# Mutating an antibody Fv against a Clostridium integrase domain

The target is a phage integrase SAM-like domain-containing protein from Clostridium, and the sequence used here may be a single domain of it.

Target sequence: MCLKDVLEEFILELEMQNYSPRTIKAYRNNNLLMFTFIENEFGVTELEGIQTVYIKDYIKFLQKNKRKVSYINGIIKSFRAFFKYAVNEEYIENNPVL

The site is mostly helical, with a few loop residues, and it mixes hydrophobic side chains with polar and charged ones. The binder is an antibody Fv.

Starting heavy and light chains: VH: EVQLVESGGGLVQPGGSLRLSCAASGYSSRVPTIHWVRQAPGKGLEWIGGILFNGGSTIFSPKFKGRFTISADTSKNTAYLQMNSLRAEDTAVYYCARVMGEGMLAYWGQGTLVTVSS VL: DIQMTQSPSSLSASVGDRVTITCRASSSDLDDLIHWYQQKPGKAPKLLIYSTDVLDSGVPSRFSGSRSGTDFTLTISSLQPEDFATYYCQQFDVLWDIWTFGQGTKVEIK

Here is the predicted structure of the unmutated complex.
């Protein structure tokens, strides 16, 4: 399953739950940047191909780039919510964000 | 240690076709992506498109859709830019590059010159 | 649809001068990131700064990047002879997968 297609499903779910446009934009953009990093570094675009180590490598990239802890914690929340949706839909067995 | 080398540039008449190659080396495995950027003489940089070697999916700038195609031979770690119906405004140096991280063009080839002239 | 407007298009400066180049995004997207490249005549562009403010490996500390709203700035604190080049900003539109360059700023010796 294409990561970006599953993300659009998740965004639609947030819209149905009346999340604010600002919150939806943040969740979409945070996950899209992580997907971009994983594609560029590892060539993976499918949900089933995501590994915890890829997500950890993106977090390490942000830490090396001196991004604030509060920013990093906020984007991890975005990742966890997306993959929780994917687990709930039974697209994957385990959330790769722990 | 990543190296990108473009080849296949040259002189071509208007309406002609040309295929450029971008060979990647310095990897023990295939590169994930290759993108193409051009620069007309005395002008700025213009993104054309790219290819993901895994699965072969392509993306294009809306400006180039239709006349240019991108392909890859993953066994040779090589991307191709096929240019058809060439025009004088396609005269440029063509670079290939690897996109990394959050969308930066981290490694560039030396470029290959394409001249479209009657 | 994102356009990058780079200013100035050229400038003349002396060794030791502080140089500032600005790139303005047409959209106020909060997550827009800008990358900066240096290009010398007859050479390929070279990555200088990525993700707005991170120096690429081997880039001297006299280079810096910053952001204020939709304005992204490249600063050279004390211009050196090897810094006379053309500088480009580049935005990656994460929503549409589009790479957009500014038109460039040529830095020339005075």
């Amino acid at each position: 399953m294409c990561l970006k297609d599953v993300l659009e499903e998740f965004i639609l779910e947030l819209e149905m739950q009346n999340y604010s446009p600002r919150t939806i934009k943040a969740y979409r953009n945070n996950n899209l940047l992580m997907f971009t990093f994983i594609e560029n570094e590892f060539g993976v675009t499918e949900l089933e191909g995501i590994q915890t180590v890829y997500i950890k490598d993106y977090i390490k990239f942000l830490q090396k780039n001196k991004r604030k802890v509060s920013y990093i914690n906020g984007i991890i929340k975005s990742f966890r919510a997306f993959f929780k949706y994917a687990v709930n839909e039974e697209y994957i067995e385990n959330n790769p964000v722990l | 240690e990543v190296q990108l080398v473009e080849s296949g540039g040259g002189l071509v008449q208007p309406g002609g076709s040309l295929r450029l190659s971008c060979a990647a080396s310095g990897y023990s495995s295939r590169v994930p992506t290759i993108h193409w950027v051009r620069q007309a003489p005395g002008k700025g940089l213009e993104w054309i498109g790219g290819i993901l070697f895994n699965g072969g999916s392509t993306i294009f700038s809306p400006k180039f859709k239709g006349r240019f195609t991108i392909s890859a031979d993953t066994s040779k770690n090589t991307a191709y830019l096929q240019m058809n119906s060439l025009r004088a405004e396609d005269t440029a140096v063509y670079y290939c590059a690897r996109v990394m991280g959050e969308g930066m063009l981290a490694y560039w080839g030396q470029g290959t010159l394409v001249t479209v002239s009657s | 649809d994102i356009q990058m407007t780079q200013s100035p298009s050229s400038l003349s400066a002396s060794v030791g001068d502080r140089v500032t180049i600005t790139c303005r995004a047409s959209s106020s997207d909060l997550d827009d990131l800008i990358h900066w490249y240096q290009q010398k005549p007859g050479k390929a562009p070279k990555l200088l700064i990525y993700s707005t403010d991170v120096l690429d490996s081997g880039v001297p500390s006299r280079f810096s990047g910053s952001r204020s709203g939709t304005d992204f700035t490249l600063t050279i604190s004390s211009l050196q002879p090897e810094d006379f080049a053309t500088y480009y900003c580049q935005q990656f539109d994460v929503l549409w997968d589009i790479w957009t360059f500014g038109q460039g700023t040529k830095v020339e010796i005075k």

Binder residues carry the prefix H: (heavy) or L: (light), and target residues have none. Numbering runs sequentially along each chain rather than following an antibody scheme. All structures and binding effects here are computed, so experiments might show something different.

At the start, CDR-H1 and CDR-H2 meet F42 and G43, while CDR-H3 reaches N40, E41, Y58 and F61. The light chain touches L32, L33, T36, F61 and N65, and forms salt bridges with K4 and R67. Each trial modifies the current lead, initially this design, and its mutations are kept only if predicted binding improves.

## Trial 1: L:D31→Q

The prediction for L:D31→Q is that binding goes up. In CDR-L1, the aspartate only grazes L33, whereas glutamine rests against both N29 and L33. Elsewhere, H:P32 gains contact with N40. A longer, uncharged side chain plausibly suits a hydrophobic neighbor better than a carboxylate, which is costly to shield from water. This variant becomes the current lead.

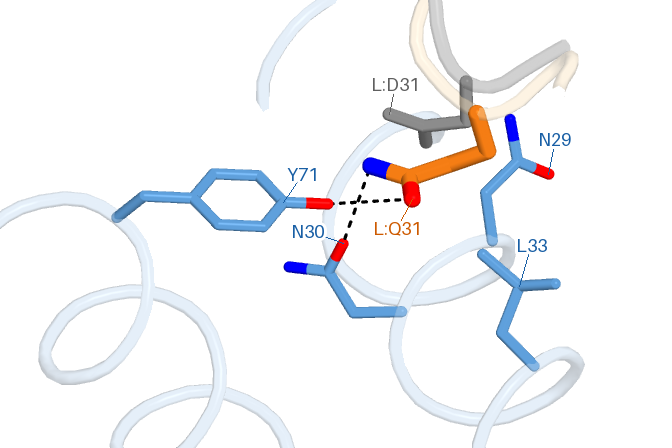
L:D31→Q near N29, N30, L33 and Y71, with the old side chain gray, the new one orange and target residues blue. Each close-up shows one of several predicted models, with close polar atoms joined by dashes; the description keeps to bonds found in a majority of the models.

## Trial 2: H:P32→K, H:L52→I and L:V94→P

Set against the current lead, the variant with H:P32→K, H:L52→I and L:V94→P is indistinguishable in predicted binding. H:K32 in CDR-H1 keeps the proline's contact with F42 but loses N40. H:I52 in CDR-H2 adds E39 to the leucine's contact with G43.

In CDR-L3, L:P94 gives up L33, retains L32 and gains a backbone hydrogen bond to K4, while neighboring L:L95 settles against L32. Gains and losses may cancel, and the lead stays as it is.

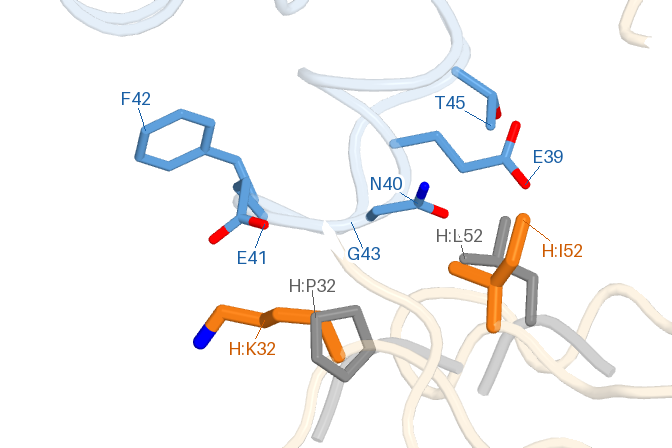
H:P32→K and H:L52→I beside the target stretch from E39 to T45.

## Trial 3: H:P32→K, H:T33→N and L:V94→P

Calculations indicate that H:P32→K, H:T33→N and L:V94→P together favor complex formation. H:K32 trades N40 for G43 and keeps F42. L:P94 again exchanges its L33 contact for a backbone bond to K4, with L:L95 joining it against L32. In CDR-H1, H:T33 brushes E39 and N40, and its replacement brushes only N40.

Compared with trial 2, either H:N33 helps or keeping H:L52 does, or both; the contacts do not settle which. All three mutations pass into the current lead.

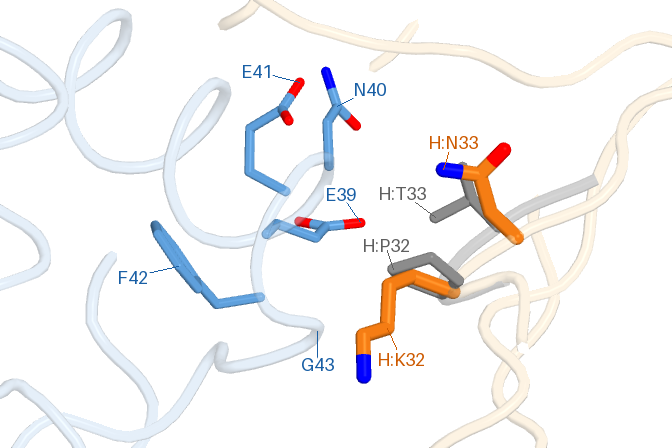
H:P32→K and H:T33→N with target residues E39 through G43.

## Trial 4: H:L52→R, L:D29→V and L:L33→W

Benchmarked against the current lead, the H:L52→R, L:D29→V and L:L33→W variant ranks far lower for predicted binding. H:R52 forms a salt bridge with E39 but leaves G43. L:W33 keeps the leucine's contact with the target's L33 and extends to R67.

In CDR-L1, L:D29 lies against K25, forms a salt bridge with it and bonds to N29 through its backbone. Valine retains only a glancing touch on K25. That loss is a plausible cause, though either bulky replacement could contribute.

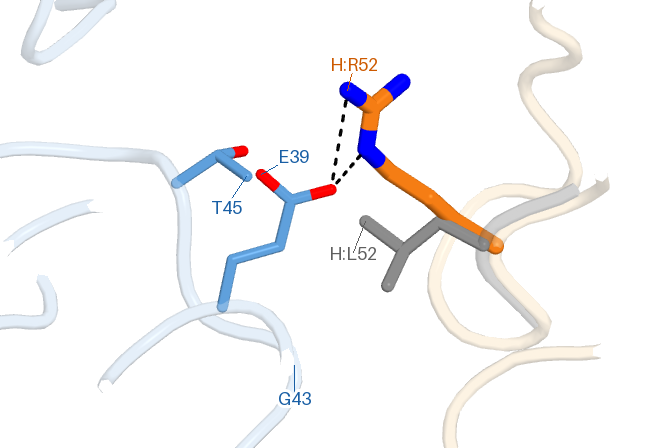
H:L52→R alongside E39, G43 and T45.

## Trial 5: H:V99→S

In predicted binding, the H:V99→S variant is impaired. This CDR-H3 valine hardly meets N40, while serine hydrogen-bonds to it and the backbone of H:M100 does too. The contacts therefore do not explain the decline. Valine may support the loop's shape, and new hydrogen bonds need not pay off when they replace bonds to water.

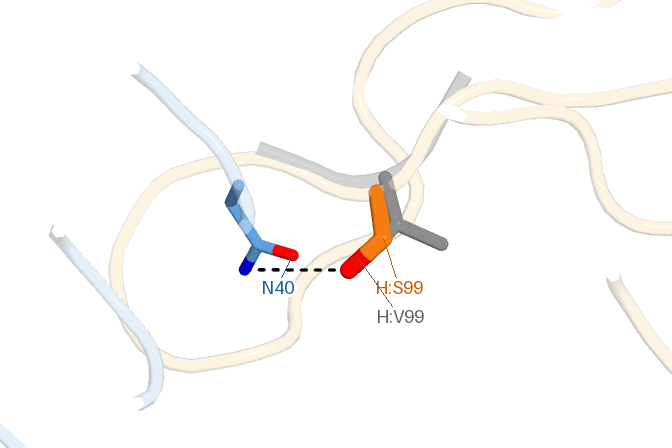
H:V99→S next to N40.

## Trial 6: L:L33→D, L:Y50→V and L:S51→R

Next come L:L33→D, L:Y50→V and L:S51→R, which together are predicted to reduce binding. L:D33 swaps hydrophobic contact with L33 for a salt bridge to R67, and H:E102 picks up contact with L33. The framework residue L:Y50 lies against F61 and N65 and hydrogen-bonds to N65, whereas valine scarcely reaches N65.

In CDR-L2, L:R51 keeps the backbone bond to R67 and adds a hydrogen bond to Y71, but puts positive charge close to R67. Lost packing and charge repulsion may outweigh the new bonds.

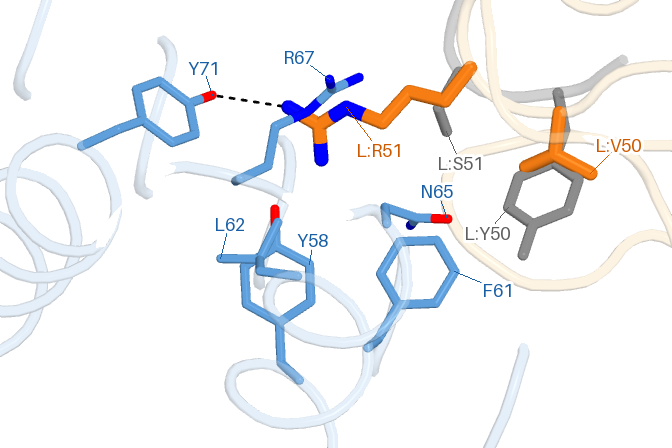
L:S51→R and L:Y50→V with target residues including F61, N65, R67 and Y71.

## Trial 7: L:L95→Y

The computed call for L:L95→Y is that binding stays about level. Tyrosine preserves this CDR-L3 leucine's contact with L32 and also reaches R28. There appears to be room for a ring, but the added surface brings no clear benefit, so leucine stays.

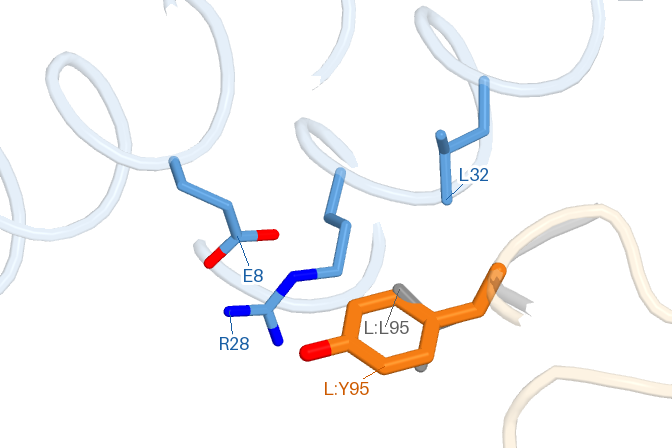
L:L95→Y near E8, R28 and L32.

## Trial 8: H:E102→R, L:S51→T and L:P94→L

When the H:E102→R, L:S51→T and L:P94→L variant is compared with the current lead, its modelled binding is far inferior. In CDR-H3, H:R102 keeps the glutamate's contacts with Y58 and F61, including the Y58 hydrogen bond, and adds L33. L:L94 also adds L33 but loses the backbone bond to K4.

L:T51 touches N65 instead of bonding to R67. Nearby, L:Y50 loses its hold on N65 and L:D53 loses its salt bridge with R67. Disruption around CDR-L2 probably matters, though it cannot be assigned to one mutation.

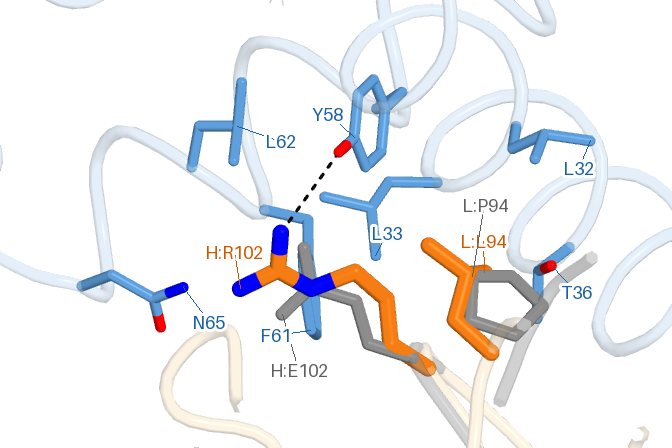
H:E102→R and L:P94→L with target residues including L32, L33, Y58 and F61.

## Trial 9: H:M100→R

The calculations suggest that H:M100→R is roughly neutral toward complex formation. The CDR-H3 methionine rests against E41, and arginine forms a salt bridge with it instead. Pairing charges means partly stripping them of water, which may leave the exchange about even. Methionine remains.

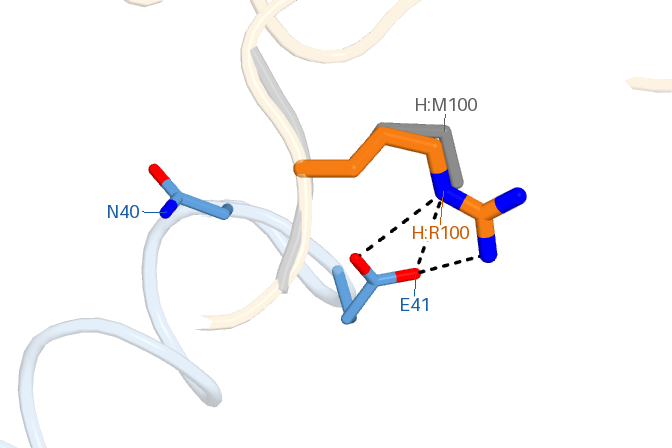
H:M100→R beside N40 and E41.

## Trial 10: L:L95→R

Relative to the current lead, L:L95→R ranks about equally for predicted binding. Arginine lies against L32 as leucine does, presumably using the hydrocarbon part of its side chain. With tyrosine also accepted, this position seems tolerant of quite different large residues.

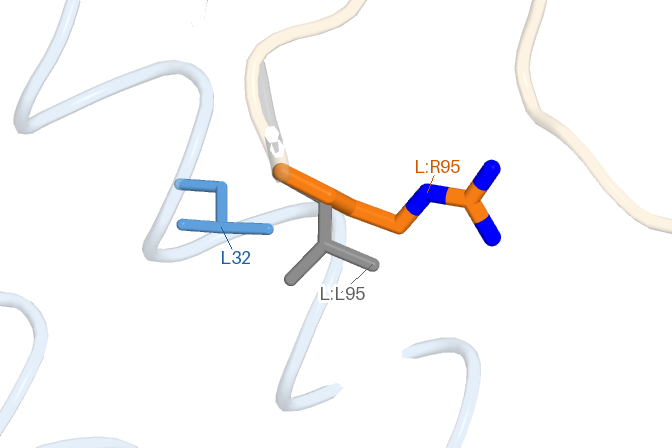
L:L95→R next to L32.

## Trial 11: L:S28→G

For L:S28→G, expected binding is essentially unchanged. The CDR-L1 serine makes a backbone hydrogen bond to K25, while glycine has no lasting contact with the target. That bond seems dispensable, but the lead keeps serine.

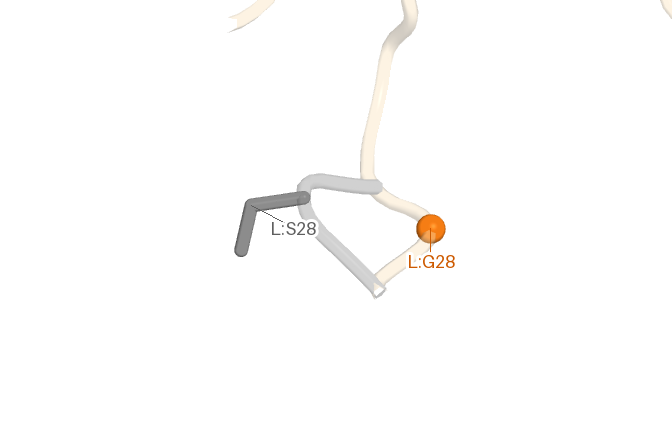
L:S28→G, with the old binder laid onto the new pose and no target residue close enough to draw.

## Trial 12: H:N54→Q

Turning to H:N54→Q, the prediction is little effect on binding. The CDR-H2 asparagine hydrogen-bonds to the backbone of G43, which the longer glutamine merely skims. As in trial 11, a modelled hydrogen bond can disappear at little apparent cost.

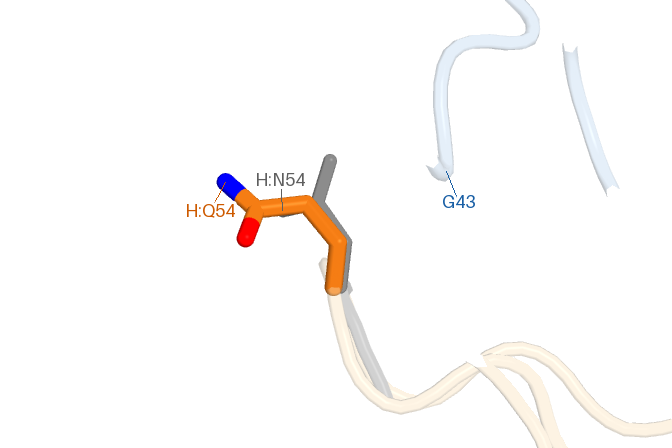
H:N54→Q near G43.

## Trial 13: H:G101→Q, L:S28→G and L:Y50→R

The predicted call for H:G101→Q, L:S28→G and L:Y50→R is that binding drops sharply. The variant cannot be placed reliably on the target, so its contacts are unknown. In the lead, the backbone of H:G101 in CDR-H3 bonds to N40 and E41, L:S28 bonds to K25, and L:Y50 engages F61 and N65.

Since L:S28→G is neutral alone, suspicion falls on the other mutations. Glutamine may crowd the glycine's position, and arginine may be a poor substitute for the tyrosine ring.

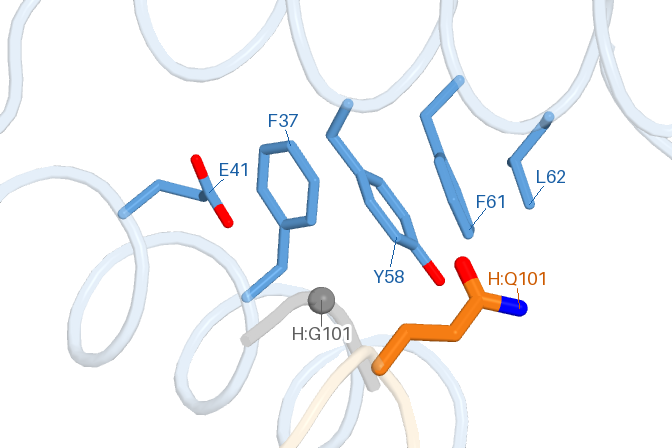
H:G101→Q amid F37, E41, Y58, F61 and L62.

## Trial 14: H:M104→S

Set beside the current lead, H:M104→S is hard to tell apart in computed binding. The CDR-H3 methionine touches F61, and the short serine makes no consistent target contact. The loss may be cheap because H:E102 and L:Y50 also cover F61 in the lead, which keeps its methionine.

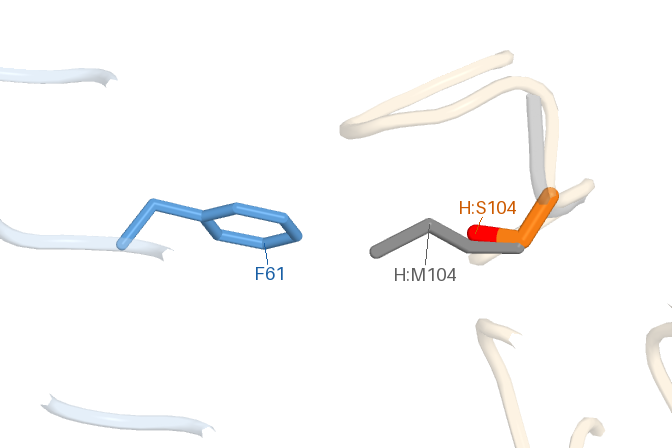
H:M104→S beside F61.

## Trial 15: H:R98→N, H:V99→L and H:E102→H

Calculations indicate that H:R98→N, H:V99→L and H:E102→H, all in CDR-H3, jointly disfavor complex formation. H:N98 loses the arginine's hydrogen bond to the N40 backbone. H:L99 sits more fully against N40 than valine does. H:H102 preserves the Y58 bond and the contacts with Y58 and F61 while adding L33, and H:K32 gains E41.

The lost arginine bond is one candidate cause. Trial 5 shows, however, that replacing H:V99 can be costly by itself.

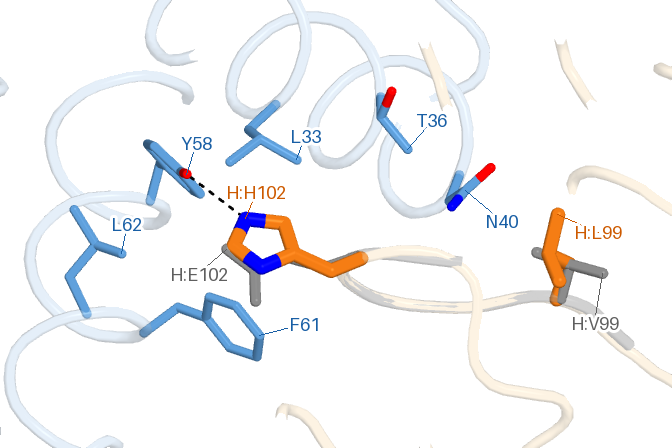
H:E102→H and H:V99→L with target residues including L33, N40, Y58 and F61.

## Trial 16: H:G101→Y

Benchmarked against the current lead, H:G101→Y ranks far lower in predicted binding. Tyrosine keeps the backbone bonds to N40 and E41 and adds contacts with F37, E41 and F61. However, H:K32 loses F42, H:L52 loses G43, and L:D97 ends up near the like-charged E39.

The likely reading is that making room for the ring shifts the binder and spoils its fit elsewhere. Glycine, with no side chain, permits a close approach.

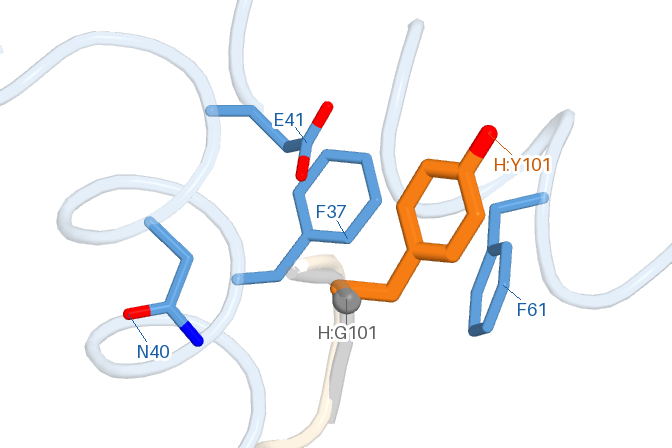
H:G101→Y among F37, N40, E41 and F61.

## Trial 17: L:Q31→N

With L:Q31→N, modelled binding is about the same. The shorter asparagine loses the glutamine's contacts with N29 and L33. This suggests that the gain in trial 1 owes more to removing negative charge than to those contacts, since both neutral amides serve. Glutamine stays.

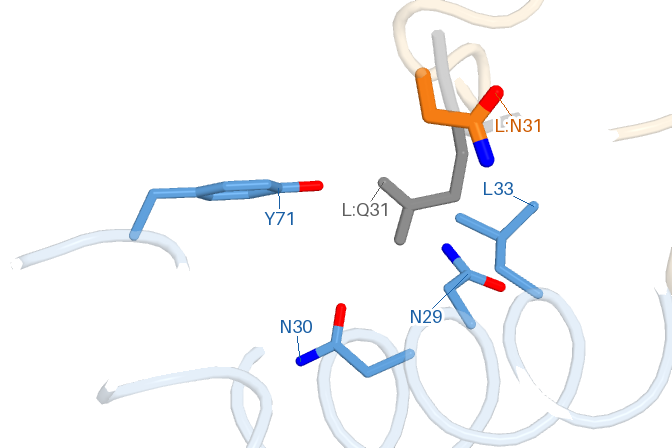
L:Q31→N near N29, N30, L33 and Y71.

## Trial 18: H:G101→F, L:L33→G and L:S51→Q

Here H:G101→F, L:L33→G and L:S51→Q are combined, and they are predicted to reduce binding greatly. No trustworthy bound arrangement emerges. In the lead, these positions supply backbone bonds to N40 and E41, hydrophobic contact with L33 and a backbone bond to R67, respectively. Phenylalanine may crowd the interface as tyrosine seems to, but the light-chain mutations could share the blame.

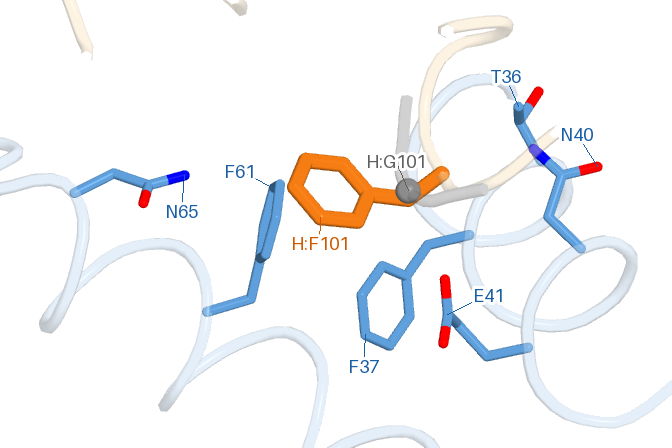
H:G101→F with target residues including F37, N40, E41 and F61, the variant being laid onto the earlier design's pose.

## The resulting design

The best design overall comes from trial 3 and carries L:D31→Q, H:P32→K, H:T33→N and L:V94→P. Its predicted binding is far better than that of the starting Fv, and its interface is modelled with confidence.

Final heavy and light chains: VH: EVQLVESGGGLVQPGGSLRLSCAASGYSSRVKNIHWVRQAPGKGLEWIGGILFNGGSTIFSPKFKGRFTISADTSKNTAYLQMNSLRAEDTAVYYCARVMGEGMLAYWGQGTLVTVSS VL: DIQMTQSPSSLSASVGDRVTITCRASSSDLQDLIHWYQQKPGKAPKLLIYSTDVLDSGVPSRFSGSRSGTDFTLTISSLQPEDFATYYCQQFDPLWDIWTFGQGTKVEIK

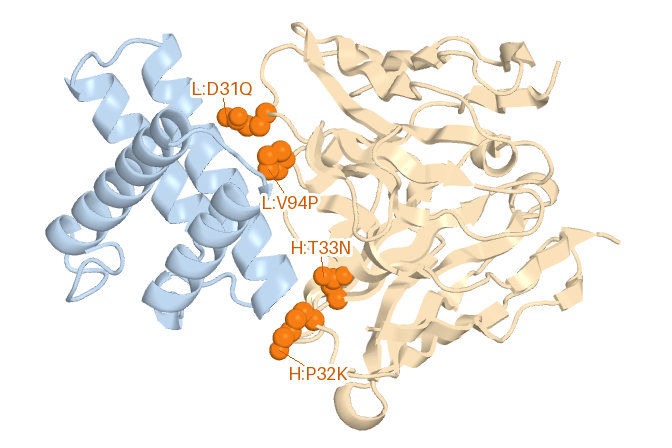
The whole final complex, with the target pale blue, the binder pale orange and side chains that differ from the start as orange spheres.

## What this target wants from a binder

The predictions favor a close approach of CDR-H3 to N40 and E41, with glycine at H:101 and valine rather than serine at H:99. Near N29 and L33, they favor a neutral amide over aspartate at L:31. H:K32, H:N33 and L:P94 are favored as a set, with the lysine against F42 and G43 and the proline's backbone bonded to K4.

Other contacts look worth preserving, although the evidence comes only from combined mutations. These are the acidic L:D29 at K25, the hydrophobic L:L33 at L33 and H:L52 at G43, the aromatic L:Y50 at F61 and N65, and the small L:S51 at R67. The same holds for H:R98 at N40 and H:E102 at Y58. The salt bridges from L:D53 to R67 and L:D97 to K4 also belong to the modelled interface, but neither residue is mutated.

L:28, L:95, H:54, H:100 and H:104 accept the substitutions tried without a predicted gain. The predictions argue against bulk at H:101 and, more tentatively, against positive charge beside R67 or giving up established contacts for a new salt bridge.